# Side-chain swaps in a minibinder against a Flavobacterium DUF1573 protein

The target is a DUF1573 domain-containing protein from Flavobacterium.

Target sequence: MVAVATVLMSFSINSAISWKSDTVDVGEIPQGTPKMIEFTFKNTGDKEVIISSVKTSCGCTASDYTKEAIAPGKSGFVKATYNAAVKGNFTKTVTVTTNADETAKILTLKGNVI

Starting binder sequence: SPEYVRPWKVTFKGKTYRGEVVVDDDRVIPLFDEPPKLSFKDYAELERAFDDFEEEAYKYRNDEKKFDKLVKEFEKKVDKLGQ

Folding the sequences together gives this model.
């Protein structure tokens, strides 16, 4: 059995959802101007994906997300807005639950409010 | 097991907010169950209290009794902050 071939075949079994990035660093942003960020993913599985829940840490609001079922090979999104009310470095999370995984996905937004 | 979920509930300026604290070896994350409708100024007050709780609670993430006490203290602090 070729080790490289075996590992490649296992990749598709281990992931039904492939996030473009699970962490976004917005750098320095001005205080008092809310910052909107979009997280995107592709359904790499063989069944429809439905986002059932989006929860956020304090200061961040999930402003929109794909409501319809996401067919295999298609993309979904979650938009989050950070209020930028507190000066300094921040790390905020958006927690996404889908039918594709019992464990919620933790997405991270970080930066520095100046 | 390295993960628990502990509910929290606060009343702030006449409104009730609920959520859960997600706890594992790497982090303590207090999350809102639903998007809160708060003014910019109110968010700033809450964010500071939530961030302070997150930092302190992380130190005791493996001590369920102490962690539970910290959640209760956090709830009381936010309740008083919003009076």
């Amino acid at each position: 059995m070729v080790a490289v071939a075996t590992v490649l075949m296992s990749f598709s079994i281990n992931s039904a959802i492939s996030w473009k990035s699970d962490t976004v660093d917005v750098g320095e942003i001005p205080q008092g101007t809310p910052k909107m960020i979009e997280f995107t993913f592709k359904n790499t599985g063989d069944k429809e994906v439905i986002i059932s829940s989006v929860k956020t840490s304090c200061g961040c609001t999930a402003s929109d997300y794909t409501k319809e079922a996401i067919a295999p090979g298609k993309s979904g999104f979650v938009k989050a807005t950070y209020n930028a009310a507190v000066k300094g470095n921040f790390t905020k999370t958006v927690t996404v639950t889908t039918n594709a995984d019992e464990t919620a996905k933790i997405l991270t937004l970080k930066g520095n409010v100046i | 097991s390295p993960e628990y979920v502990r509910p929290w509930k606060v009343t702030f300026k006449g409104k009730t907010y609920r959520g859960e604290v997600v706890v594992d070896d790497d982090r303590v994350i207090p999350l809102f169950d639903e998007p809160p409708k708060l003014s910019f100024k109110d968010y700033a007050e809450l964010e500071r209290a939530f961030d302070d709780f997150e930092e302190e609670a992380y130190k005791y993430r493996n001590d369920e009794k102490k962690f539970d006490k910290l959640v209760k203290e956090f709830e009381k602090k936010v309740d008083k902050l919003g009076q």

All structures and binding effects described here are predicted by computation, and none has been measured.

## 1. I29L

The swap I29L leaves predicted affinity essentially unchanged, so the starting binder remains the reference. From the binder's third strand, either isomer rests against target Thr93 and Ile106. A few contacts disappear elsewhere at no evident cost, including a hydrogen bond from binder Tyr43 to target Thr61.

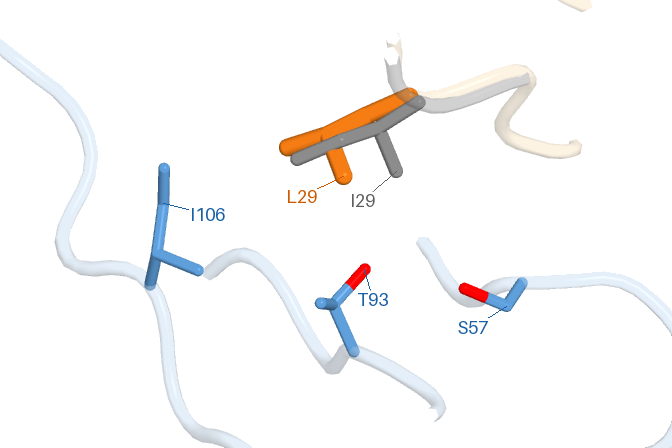
I29L, with the old side chain in gray, the new one in orange, and target Ser57, Thr93 and Ile106 in blue. These views use one predicted model apiece and draw its polar contacts as dashes; the description keeps to bonds found in a majority of the models.

## 2. L31F and F32E

With L31F and F32E, the design scores far below the reference. In the original third strand, Leu31 lies against target Lys55, Thr56, Ser57 and Thr95, while Phe32 covers target Cys58 and forms a backbone hydrogen bond with target Thr56. The altered binder cannot be placed reliably. Crowding at position 31 or a charge at the nonpolar Cys58 contact could be responsible.

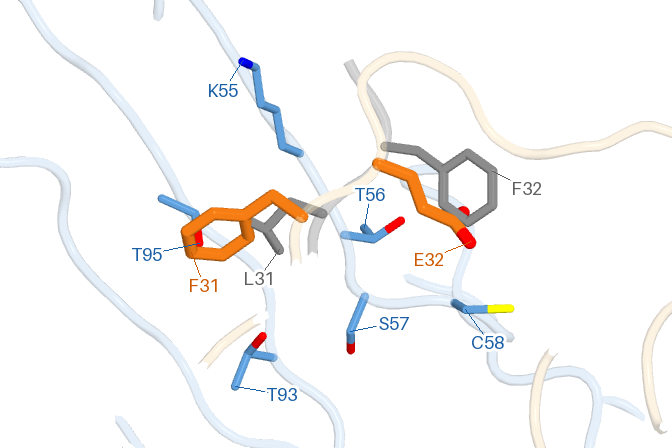
L31F and F32E with target Lys55 through Cys58, Thr93 and Thr95.

## 3. P2I and Y43M

Predicted affinity increases with P2I and Y43M, and this design becomes the reference. In the binder's first helix, Tyr43 reaches target Cys58, Gly59, Thr61 and Asn83, whereas Met43 keeps only Cys58. Loop position 2 makes no consistent contact before or after. Flexible, nonpolar methionine may suit the cysteine, but the contacts do not explain the gain or assign it to either swap.

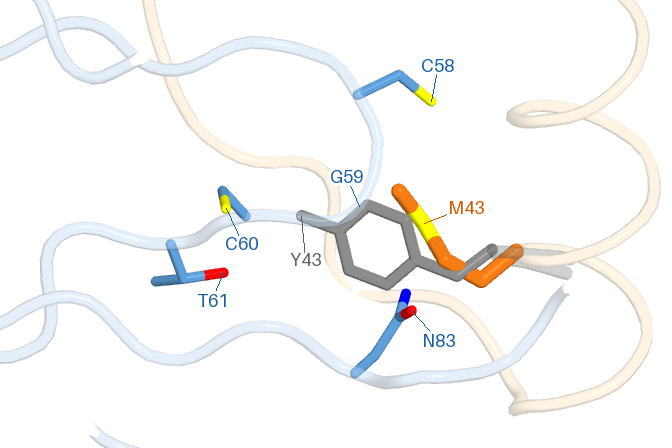
Y43M with target Cys58 through Thr61 and Asn83.

## 4. D51H

Computed binding goes down with D51H. Asp51, in the binder's first helix, forms a salt bridge with target Lys92, while histidine finds no stable partner on the target. Losing the negative charge opposite the lysine is the likely cost, and the aspartate stays.

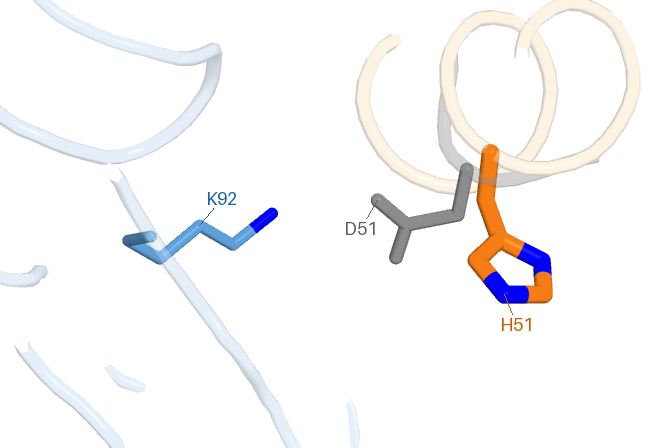
D51H with target Lys92.

## 5. P35Y and E47P

Combining P35Y and E47P decreases predicted affinity sharply. In the reference, the binder's loop residue Pro35 touches target Thr61. Binder Glu47 lies against target Cys58 and Val86, hydrogen-bonds to Tyr82 and forms a salt bridge with Lys92. No dependable bound arrangement emerges after the swaps. Proline removes the carboxylate and may distort the first helix, although the new tyrosine could also contribute.

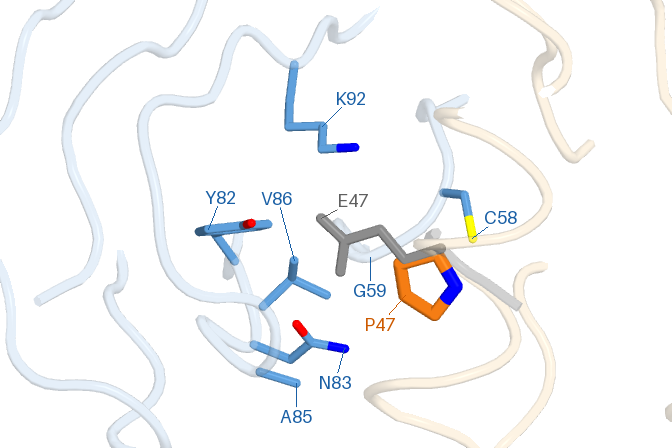
E47P with target residues including Cys58, Tyr82, Val86 and Lys92.

## 6. P30A

The P30A design scores above the reference and replaces it. Proline and alanine alike only graze target Thr56, Ser57 and Cys58, though binder Ile2 now meets target Ile106. Alanine restores a backbone NH and relaxes the geometry of the third strand, which may help that strand settle against the target.

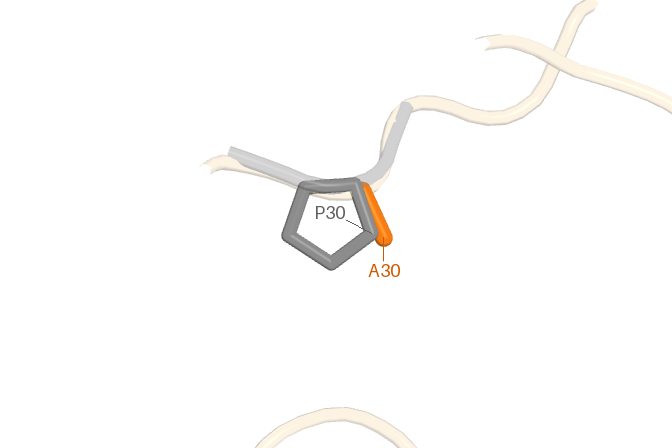
P30A, with no target residue near enough to draw.

## 7. A30I and P35M

When A30I and P35M are made together, computed binding goes down steeply. Binder Ile30 stays at the margin of target Thr56 and Ser57, while Met35 trades the proline's contact with target Thr61 for one with Cys58. Extra bulk in the strand or a looser loop might explain the drop, and neither swap is kept.

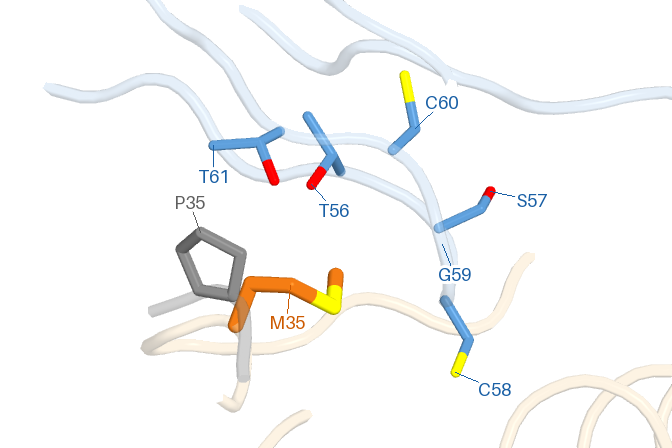
P35M with target Thr56 through Thr61.

## 8. D52K

D52K scores about level with the reference and is not adopted. Neither side chain at this first-helix position engages the target, which probably explains why reversing the charge matters so little, even beside binder Asp51.

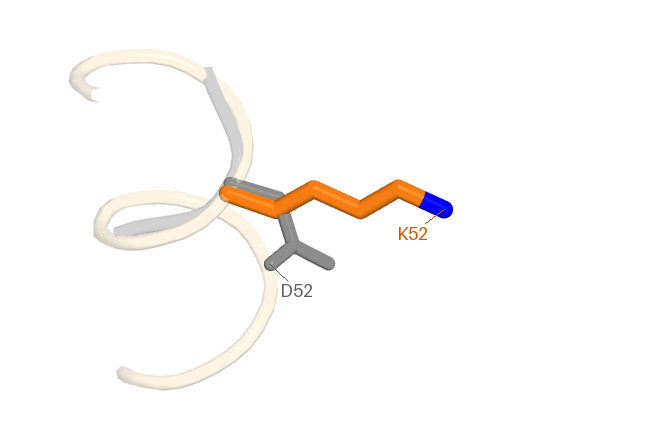
D52K, with no target residue within drawing range.

## 9. E20L and R48W

A large decrease in predicted affinity follows E20L and R48W. On the binder's second strand, Leu20 touches target Lys55 but cannot reproduce the glutamate's salt bridge. Binder Trp48 meets target Val86 as arginine does, yet its helix neighbors Ala44 and Leu46 lose target Ala85 and Cys58, respectively. Both the missing charge pair and disturbed helix packing are plausible causes.

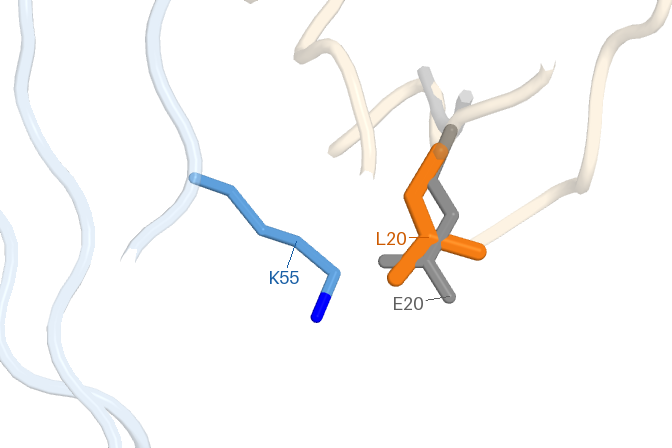
E20L with target Lys55.

## 10. A44V and D51W

The design carrying A44V and D51W scores below the reference. Binder Val44 retains the contact with target Ala85. Trp51 spreads over target Val86, Asn89 and Phe90 but gives up the Lys92 salt bridge, and binder Glu47 and Arg48 lose their packing against target Lys92 and Val86, respectively. The added aromatic surface apparently fails to compensate, though Val44 may share the blame.

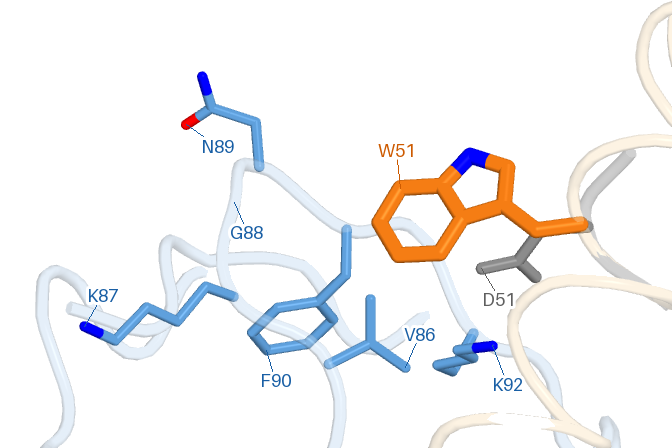
D51W with target Val86 through Phe90 and Lys92.

## 11. E55K

Computed binding holds steady with E55K, and the reference stands. Position 55 of the binder's first helix has no lasting target contact as glutamate or lysine, consistent with its tolerance of either charge.

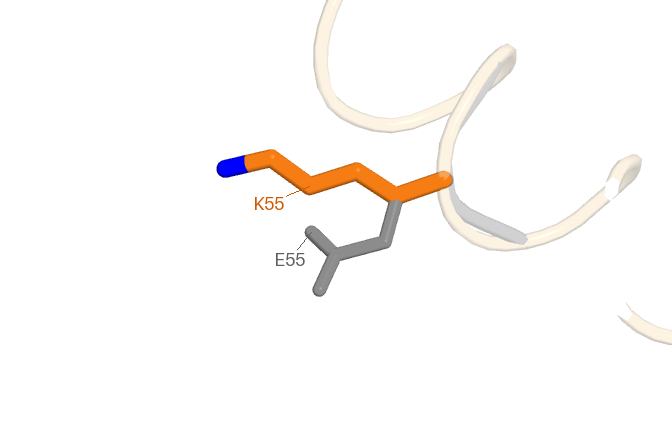
E55K in the binder, with no target residue close enough to show.

## 12. F40R and F50L

Predicted affinity decreases greatly with the first-helix swaps F40R and F50L. Binder Phe40 lies across target Gln31, Gly32 and Ala85, of which arginine keeps only Gly32. Leu50 still reaches target Cys58, but with a smaller side chain. Flat aromatic rings may fit these target loops better, although the two effects cannot be separated.

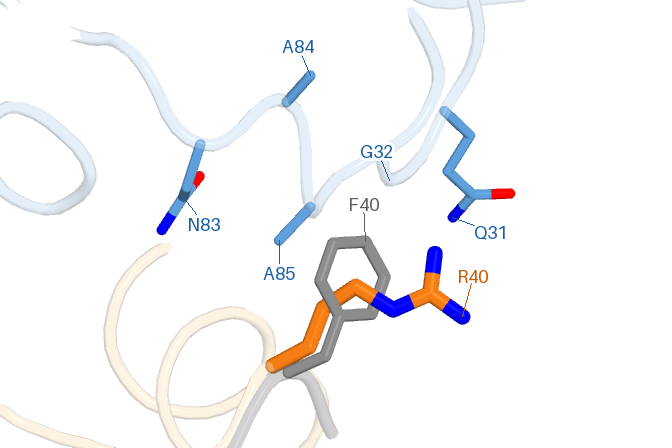
F40R with target Gln31, Gly32 and Asn83 through Ala85.

## 13. V21I

V21I makes no appreciable difference to computed binding and is left out. Neither residue at this second-strand position holds a contact with the target, so the added carbon appears to offer the interface nothing.

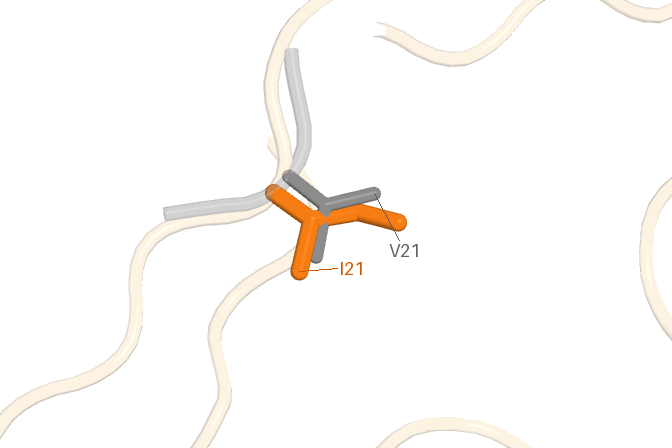
V21I, with no target residue near enough to appear.

## 14. E20N and F32R

Together, E20N and F32R score far below the reference. Neutral Asn20 loses the salt bridge to target Lys55 and only brushes it. Binder Arg32 still touches target Cys58 and hydrogen-bonds to Thr56 and the Cys60 backbone, but the backbone-to-backbone bond with Thr56 is gone. The new polar contacts seem a poor exchange for the strand pairing and the charge pair.

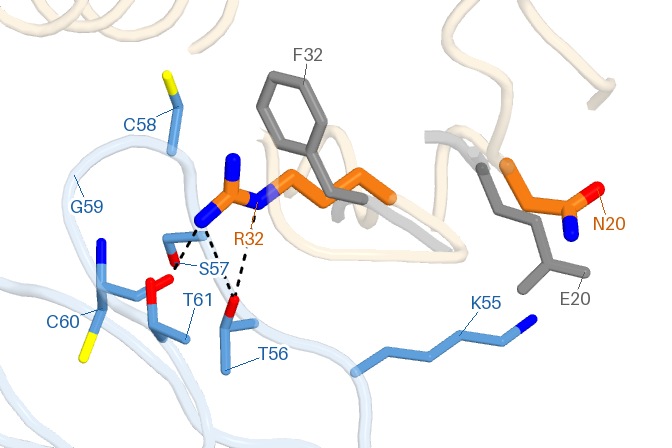
F32R and E20N with target Lys55 through Thr61.

## 15. V22I and E55K

Computed binding goes up with V22I and E55K, and both pass into the new reference. Unlike valine, Ile22 on the second strand just reaches target Thr95 and Ile106, while binder Lys55 stays out of contact. Binder Glu20 and Leu31 also gain packing against target Lys55 and Thr93, respectively. Since E55K alone is neutral in design 11, V22I probably drives the gain, perhaps by filling out the edge of the interface.

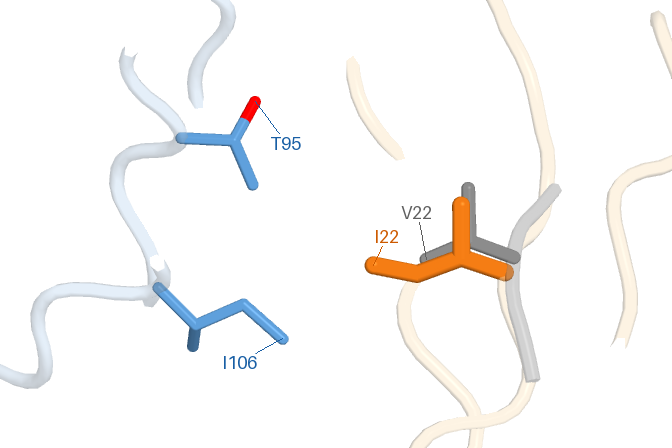
V22I with target Thr95 and Ile106.

## 16. F32L and D51V

With F32L and D51V, predicted affinity decreases. Binder Leu32 preserves both the backbone bond to target Thr56 and the contact with Cys58. Val51 loses the salt bridge to target Lys92, and binder Glu47 no longer packs against that lysine. The lost charge pair is the likelier cause, given design 4, but a cost from leucine cannot be excluded.

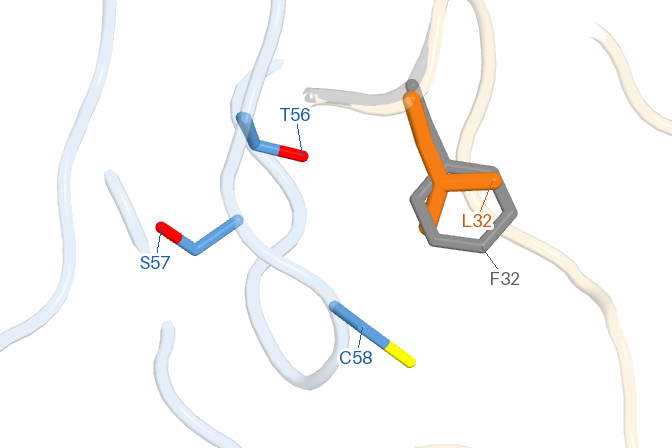
F32L with target Thr56, Ser57 and Cys58.

## 17. D24E and F50Y

The pair D24E and F50Y scores below the reference. Binder position 24, on the second strand, still touches target Ile106, and position 50 still touches target Cys58. However, binder Glu20 and Leu31 lose the packing gained in design 15. The longer acid or the added hydroxyl may shift the fit, but the contacts do not show which.

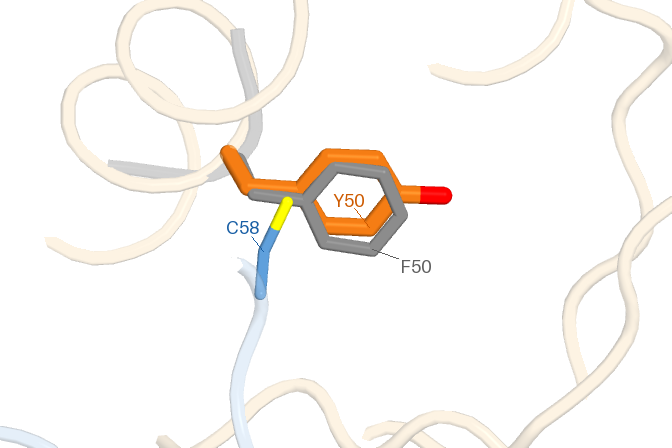
F50Y with target Cys58.

## The final binder and what the predictions favor

Design 15 is the best overall and scores far above the starting binder. It carries P2I, V22I, P30A, Y43M and E55K, and its interface is modelled with confidence.

Final binder sequence: SIEYVRPWKVTFKGKTYRGEVIVDDDRVIALFDEPPKLSFKDMAELERAFDDFEKEAYKYRNDEKKFDKLVKEFEKKVDKLGQ

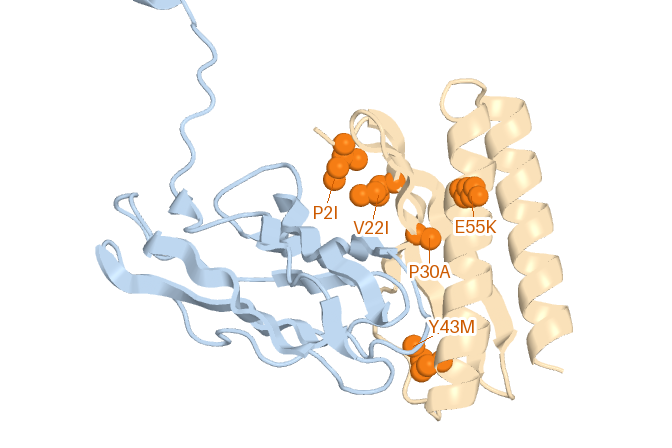
The final complex, with the target in pale blue, the binder in pale orange and the side chains that differ from the start as orange spheres.

The predictions favor a largely nonpolar enclosure for target Cys58, supplied by binder Phe32, Met43, Leu46 and Phe50, with Phe40 lying over target Gly32 and Ala85. They also favor a strand that pairs with target Thr56 through the backbone of binder position 32, with a small alanine at 30. Aliphatic side chains at binder positions 2, 22, 29 and 31 suit the surface formed by target Thr93, Thr95 and Ile106.

Around this core, the favored designs meet two target lysines with acids: binder Glu20 and Asp33 face Lys55, and binder Glu47 and Asp51 face Lys92. The evidence is clearest for Asp51, since every design that replaces it has lower predicted affinity. Binder positions 52 and 55 accept either charge.

The predictions argue against trading these salt bridges for hydrophobic bulk. With less certainty, because the swaps come in pairs, they also disfavor charged residues at binder positions 32 and 40, larger ones at 30 and 31, replacement of Pro35 or Phe50, and proline within the binding helix.